Student: The target is phosphoglycolate phosphatase from Spirochaetia: MSFLLDQNIKVLALDIDGTLYPKWMLNVRMLATSFPSLRLALSFNKSRKEYRRIQDQDPPSENTRFGLLEKQASLVCRYMKCPTDAQSVKRMIDRINKQFYRAWERSFLSIKPYKGMRKALIQAKESGMRIAVFSDFPLSEKLKTLKIDDLVDLALSSEDSGYLKPSKKAFSFLLAHLEEDPQQVLYVGDSYDKDCQGAKNAGMYACLLTEGRKAGYSDADLVVGSWKEFSSLVL

The starting binder is a nanobody, numbered sequentially along its chain: DVQLVESGGGLVQPGGSLRLSCAASESNFRYYTMAWYRQGPGEQRELVAVIYTSGRTKYADSVKGRFTISRDNAKNMVYLLMSNLRPEDTAVYYCNRFLVGPWGQGTQVTVSS

Structure prediction before any mutation:
Amino acid sequence: MSFLLDQNIKVLALDIDGTLYPKWMLNVRMLATSFPSLRLALSFNKSRKEYRRIQDQDPPSENTRFGLLEKQASLVCRYMKCPTDAQSVKRMIDRINKQFYRAWERSFLSIKPYKGMRKALIQAKESGMRIAVFSDFPLSEKLKTLKIDDLVDLALSSEDSGYLKPSKKAFSFLLAHLEEDPQQVLYVGDSYDKDCQGAKNAGMYACLLTEGRKAGYSDADLVVGSWKEFSSLVL
Amino acid sequence: DVQLVESGGGLVQPGGSLRLSCAASESNFRYYTMAWYRQGPGEQRELVAVIYTSGRTKYADSVKGRFTISRDNAKNMVYLLMSNLRPEDTAVYYCNRFLVGPWGQGTQVTVSS
Repeated sequence: MSFLLDQNIKVLALDIDGTLYPKWMLNVRMLATSFPSLRLALSFNKSRKEYRRIQDQDPPSENTRFGLLEKQASLVCRYMKCPTDAQSVKRMIDRINKQFYRAWERSFLSIKPYKGMRKALIQAKESGMRIAVFSDFPLSEKLKTLKIDDLVDLALSSEDSGYLKPSKKAFSFLLAHLEEDPQQVLYVGDSYDKDCQGAKNAGMYACLLTEGRKAGYSDADLVVGSWKEFSSLVL
Repeated sequence: DVQLVESGGGLVQPGGSLRLSCAASESNFRYYTMAWYRQGPGEQRELVAVIYTSGRTKYADSVKGRFTISRDNAKNMVYLLMSNLRPEDTAVYYCNRFLVGPWGQGTQVTVSS
């Protein structure tokens, strides 16, 4: 019995990083390029976490990627104990772009997807599903590298909305582009907090992809350990 | 970032037609919902038409039946065919991804007798 048919799912919405490929592959490649910028890397992580906590109460200056990049860079400057004036923030935007965004793009070129991922997406398409991707990071050439450019119908970065997952504003941005009832969307991601809780709060169904323990995920309608298991249980 | 270039604007008499074009230099173009917007003198920018990746379209009430949005994914193009133009259609027209900024220069459409 297929979860997709039982729940009248029309769309699979997918996270990319950690969901379509193992995140450790990218992390290892990025570690090779992050020295001597460990302090920056830690500050960036802290800033992304803080941004997710405050973004609804202290939003970006505009609901755009630039507004997000500006506020993100201001937070990084604070954690780095650097000045937060406009010129300093602008320089930090450029530094983050070079050391993280562009470095990720280069590091991604050798990434390989999880076994069974492409096969599962083909099965979903054959069942009549539309496939969307929704990442907290820019798309770049990820769809081609993961060999799913022929399967994806819609692709978005939450950064373009000015908000990150799990913000309801980020998921509203996704839903506006899908033009579907949230109850007809199954969101698949590897982050319980960002993906599953975010999707549930926006009225979608959620599937957690995790290699770890499967208990304690009350805001995930499905928990699977692999794309093979996803094919068996969901498709 | 998406690079978008609008063209095809100009001066036209009431009742006339124009076809606006939007060229994208983005490899991910076919995965984007695309839209046309316009901003008249002293007015707020407003949504004119949307074309989803499914091919479905939506229009502002003020242009329904007169304007047609279309796309050509092979050429990375979005079009807005405007028919039966009225003076109130005078505006700078912008092409962009649906609900995404920032905005380019646009293309001026002027409907005047």

Tutor: Every structure and effect here is a computed prediction, with nothing measured in a lab.

Student: Could you tell me whether the Y52S variant is expected to keep, gain or lose binding?

Tutor: It is likely to keep it. The binder's Tyr52, in CDR2, rests against the target's His177 and Glu179, whereas the small serine only grazes Glu179. The ring therefore seems dispensable, but removing it brings no advantage, so the starting design remains the baseline.

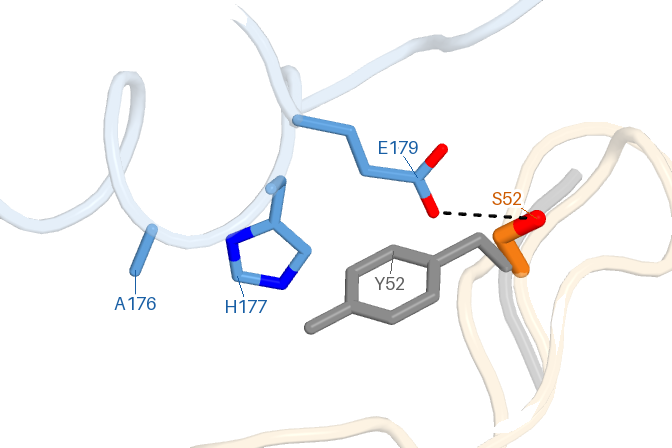
Y52S is shown with the old side chain in gray, the new one in orange, and the target's Ala176, His177 and Glu179 in blue. Each close-up shows one of several predicted models, with close polar atoms joined by dashes; the text goes by what most predictions agree on, which may be fewer bonds.

Student: Before I put Y31W on the order sheet, does it hurt binding?

Tutor: Yes, predicted binding suffers. In CDR1, Tyr31 nestles among the target's Leu143, Asp149, Val152, Leu154 and Ala155. It hydrogen-bonds to the backbone of Asp149, and its own backbone bonds with that of Ala155. Tryptophan preserves the Ala155 bond but loses the packing against Leu154 and trades the Asp149 bond for one to the backbone of Val152. The larger ring probably fits this site less well, and tyrosine stays.

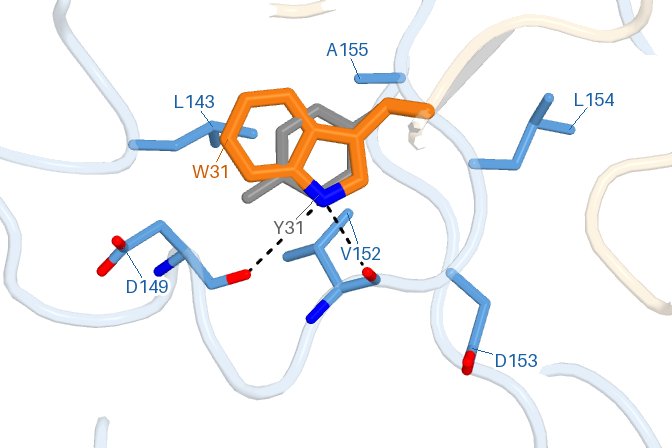
Y31W is shown among the target's Leu143, Asp149, Val152, Leu154 and Ala155.

Student: What consequence does Y52H have for binding?

Tutor: Essentially none is predicted. Histidine only brushes the target's His177 and Glu179, where tyrosine lies firmly against them. As with serine, loosening these contacts appears to cost little. The baseline is unchanged.

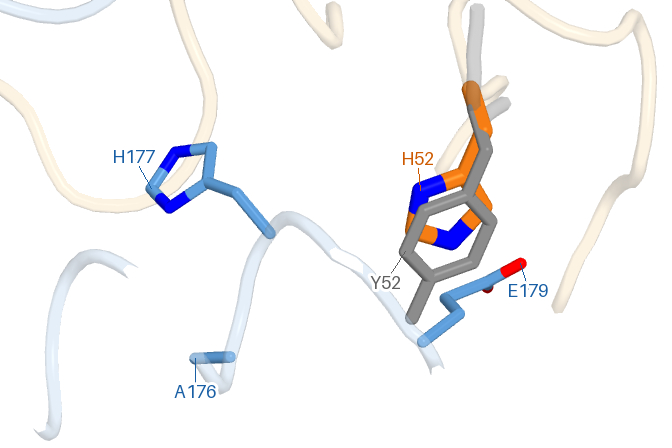
Y52H is shown beside the target's Ala176, His177 and Glu179.

Student: Is N28R harmful or helpful?

Tutor: Harmful, according to the prediction. The binder's Asn28, in CDR1, hydrogen-bonds to the backbone of the target's Ser140, and arginine does the same. The contacts do not explain the decline, and the replacement is dropped.

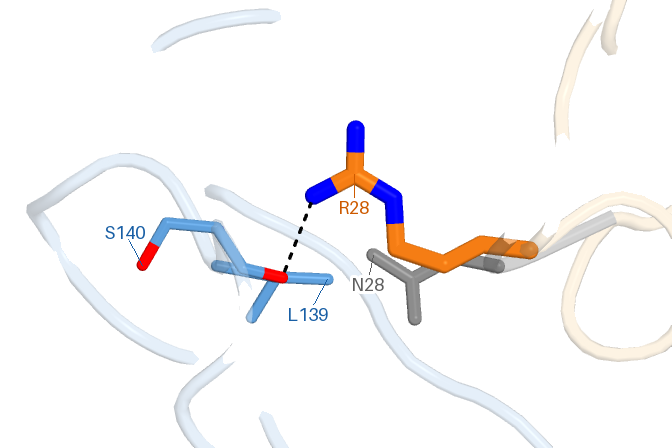
N28R is shown next to the target's Leu139 and Ser140.

Student: Does Y52F strengthen the binder's hold on the target?

Tutor: No, modelled binding stays roughly where it is. Phenylalanine, which is tyrosine without the hydroxyl, still leans on the target's Glu179 but no longer on His177. Neither the hydroxyl nor that His177 contact looks essential, and the baseline keeps Tyr52.

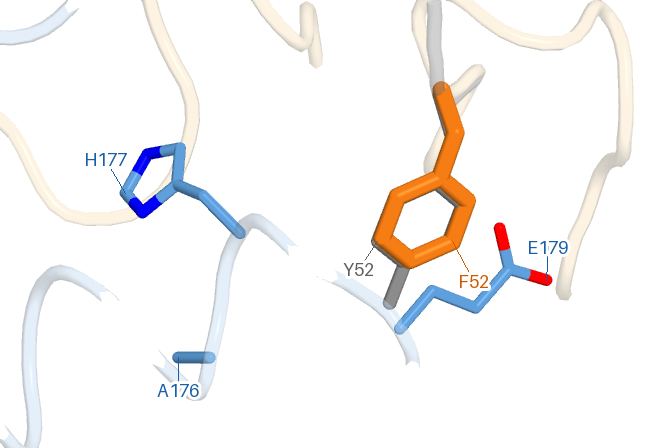
Y52F is shown with the target's Ala176, His177 and Glu179.

Student: Should I expect the Y32V variant to keep, gain or lose binding?

Tutor: It is expected to keep it. Tyr32, in CDR1, only skims the target's Leu139 and Ala155, and valine makes similarly faint contact with Leu154, Ala155 and Leu156. Elsewhere, the binder's Thr33 gains a hydrogen bond to the target's His177 backbone, and its Lys58 settles against the target's Glu179. Meanwhile, the binder's Leu99 and Val100 lose their packing against the target's His177 and Asp160, respectively. These shifts may cancel out, and the replacement is not carried forward.

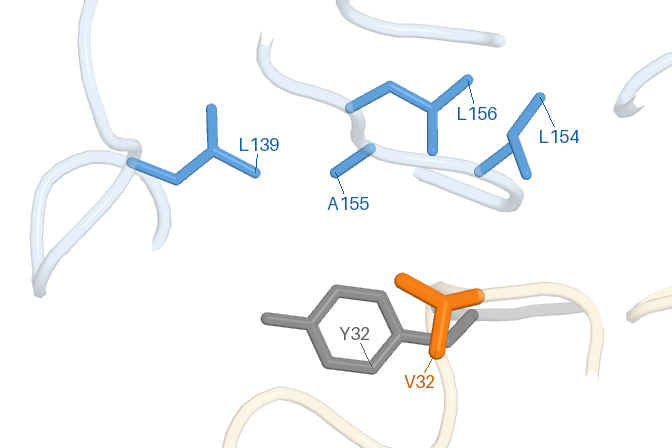
Y32V is shown near the target's Leu139, Leu154, Ala155 and Leu156.

Student: Before I order T53S, tell me: does it hurt binding?

Tutor: No, it is predicted to be essentially neutral. At this CDR2 position, threonine and serine both hydrogen-bond to the backbone of the target's Asp153, so threonine's extra methyl group seems unimportant. The binder's Arg30 also gains a salt bridge with the target's Asp149, without any clear overall benefit. Thr53 stays.

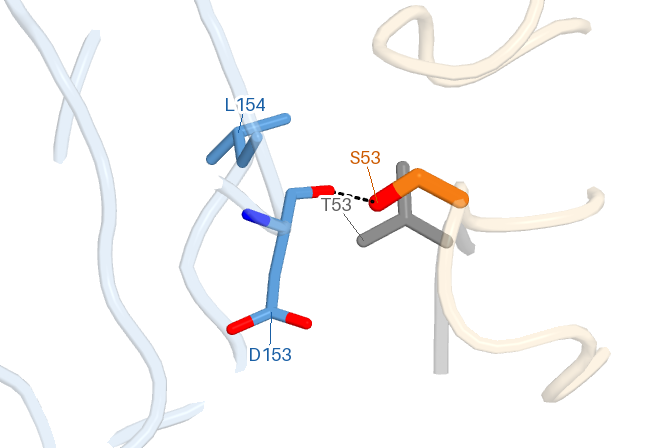
T53S is shown beside the target's Asp153 and Leu154.

Student: What does F98Y do to binding?

Tutor: Predicted binding becomes stronger. Phe98, in CDR3, lies against the target's Ala176 and His177, both in a helix, and hydrogen-bonds through its backbone to His177. Tyrosine keeps all of this. Its added hydroxyl might suit the partly polar surroundings, but no new contact accounts for the gain. F98Y becomes part of the baseline.

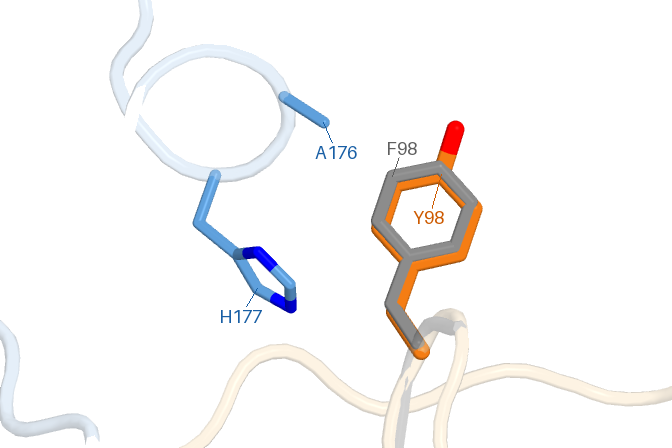
F98Y is shown against the target's Ala176 and His177.

Student: On that baseline, is S54A harmful or helpful?

Tutor: Harmful, the prediction suggests. Ser54, in CDR2, hydrogen-bonds to the target's Glu179, whose carboxylate is a natural partner for a hydroxyl. Alanine lacks that group and makes no lasting contact with the target. The missing bond probably explains the loss, so serine is retained.

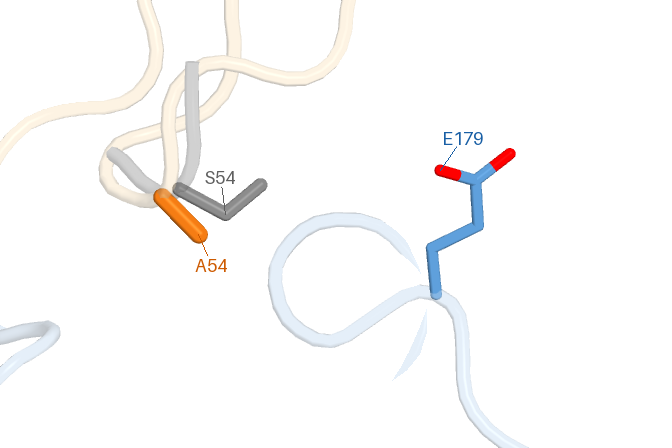
S54A is shown with the target's Glu179.

Student: Does Y31R tighten the binder's hold?

Tutor: No, computed binding gets far weaker. Arginine keeps tyrosine's packing partners and its hydrogen bonds to the backbone of the target's Asp149 and Ala155, and it even adds packing against Asp153. The contacts alone therefore do not explain this round. Plausibly, a flexible, charged side chain is a poor substitute for an aromatic ring among the target's nonpolar Leu143, Val152 and Leu154. Since tryptophan also falls short, the site seems to favor tyrosine's particular shape and chemistry, and Tyr31 stays.

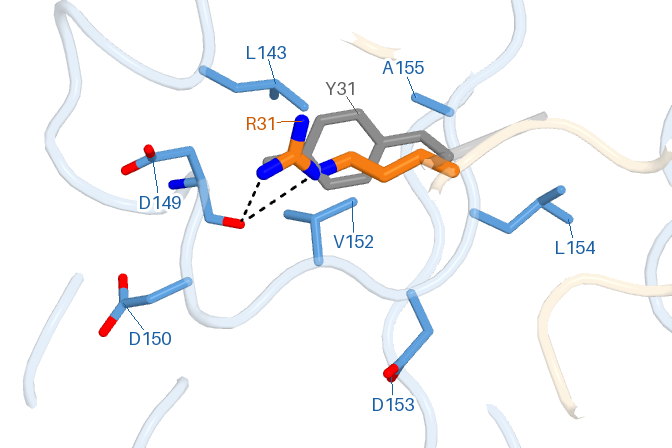
Y31R is shown among the target's Leu143, Asp149, Val152, Asp153, Leu154 and Ala155.

Student: Is the S54I variant expected to keep, gain or lose binding?

Tutor: It is likely to lose binding. Isoleucine gives up serine's hydrogen bond to the target's Glu179 and rests against the target's Arg130 instead, while the binder's Tyr52 picks up packing against the target's His177. The added packing apparently cannot make up for the polar bond, which alanine also forfeits. The baseline keeps Ser54.

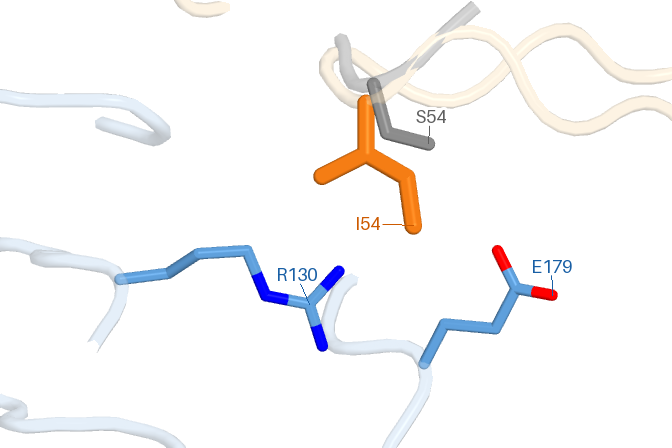
S54I is shown with the target's Arg130 and Glu179.

Student: Before T33N goes on the order sheet, does it hurt binding?

Tutor: No, it is actually predicted to help a great deal. Thr33, in CDR1, simply sits against the target's His177. Asparagine hydrogen-bonds to both the backbone and the side chain of that histidine. An amide can donate and accept hydrogen bonds, which probably makes it a good match here. In addition, the binder's Tyr32 now rests on the target's Leu139, while its Leu99 loses its packing against His177. T33N joins F98Y in the baseline.

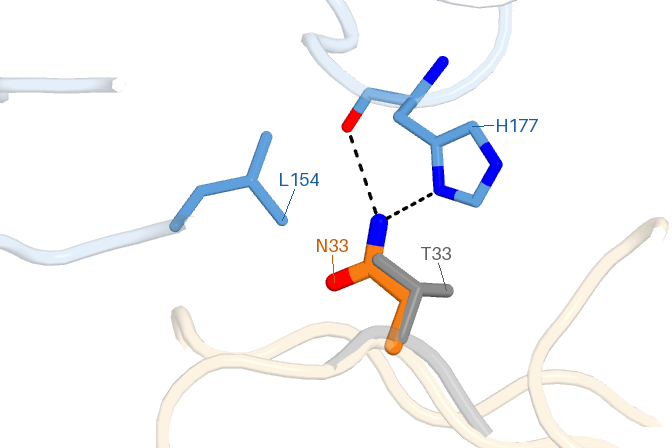
T33N is shown beside the target's Leu154 and His177.

Student: What consequence does N33R have for binding?

Tutor: Predicted binding becomes far weaker. Asparagine has its hydrogen bonds to the target's His177, but with arginine the binder cannot be placed reliably on the target, so there are no new contacts to describe. A site that accommodates threonine and prefers asparagine may have no room for a long, charged side chain. Asn33 stays.

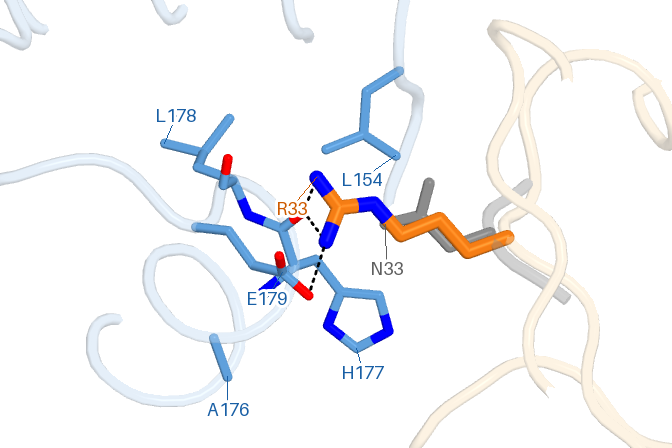
N33R is shown with the target's Leu154, Ala176, His177, Leu178 and Glu179.

Student: Is Y52K harmful or helpful?

Tutor: Harmful, going by the prediction. In this baseline, Tyr52 lies against the target's Glu179. Lysine does too, but forms no salt bridge despite its opposite charge, and the contacts offer no clear reason for the loss. Serine, histidine and phenylalanine are tolerated in the starting design, so lysine's charge or flexibility may matter, as may the changed baseline. The replacement is dropped.

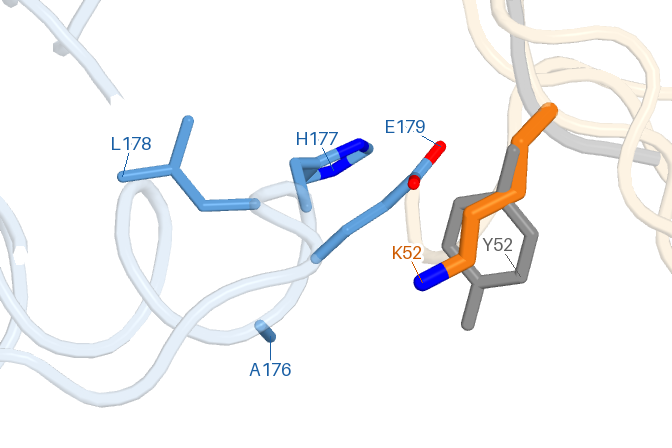
Y52K is shown near the target's Ala176, His177, Leu178 and Glu179.

Student: Which design comes out best overall?

Tutor: The T33N/F98Y variant, which has a confidently modelled interface and is predicted to bind far better than the starting design: DVQLVESGGGLVQPGGSLRLSCAASESNFRYYNMAWYRQGPGEQRELVAVIYTSGRTKYADSVKGRFTISRDNAKNMVYLLMSNLRPEDTAVYYCNRYLVGPWGQGTQVTVSS

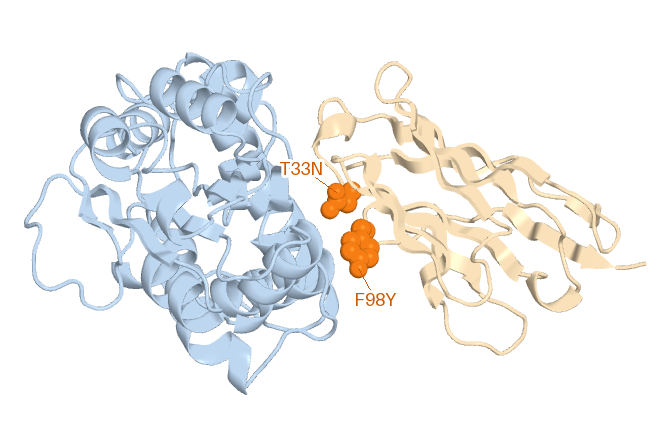
The whole final complex is shown with the target in pale blue, the binder in pale orange and the T33N/F98Y side chains as orange spheres.

Student: So what does this target want from a binder?

Tutor: Around the target's His177, the predictions favor a compact hydrogen-bonding amide at binder position 33, and tyrosine over phenylalanine at 98. They also favor tyrosine at 31, in the largely nonpolar site formed by the target's Leu143, Val152, Leu154 and Ala155, and serine at 54, offering a hydroxyl to the target's Glu179. Asparagine is preferred to arginine at 28.

Other modelled contacts complete the interface, although no round tests them directly. The binder's Arg30, Arg56 and Arg97 form salt bridges with the target's Asp149, Glu179 and Asp160, respectively. Its Ser27 hydrogen-bonds to the target's Glu141, and its Val100 rests against the target's Asp160 and Phe173.

The binder has some latitude at 32, 52 and 53. The predictions argue against arginine at 28, 31 or 33, lysine at 52, tryptophan at 31 and nonpolar side chains at 54. Although this surface carries several acidic residues, every added arginine or lysine lowers predicted binding, which suggests that local shape and well-placed hydrogen bonds matter more here than extra positive charge.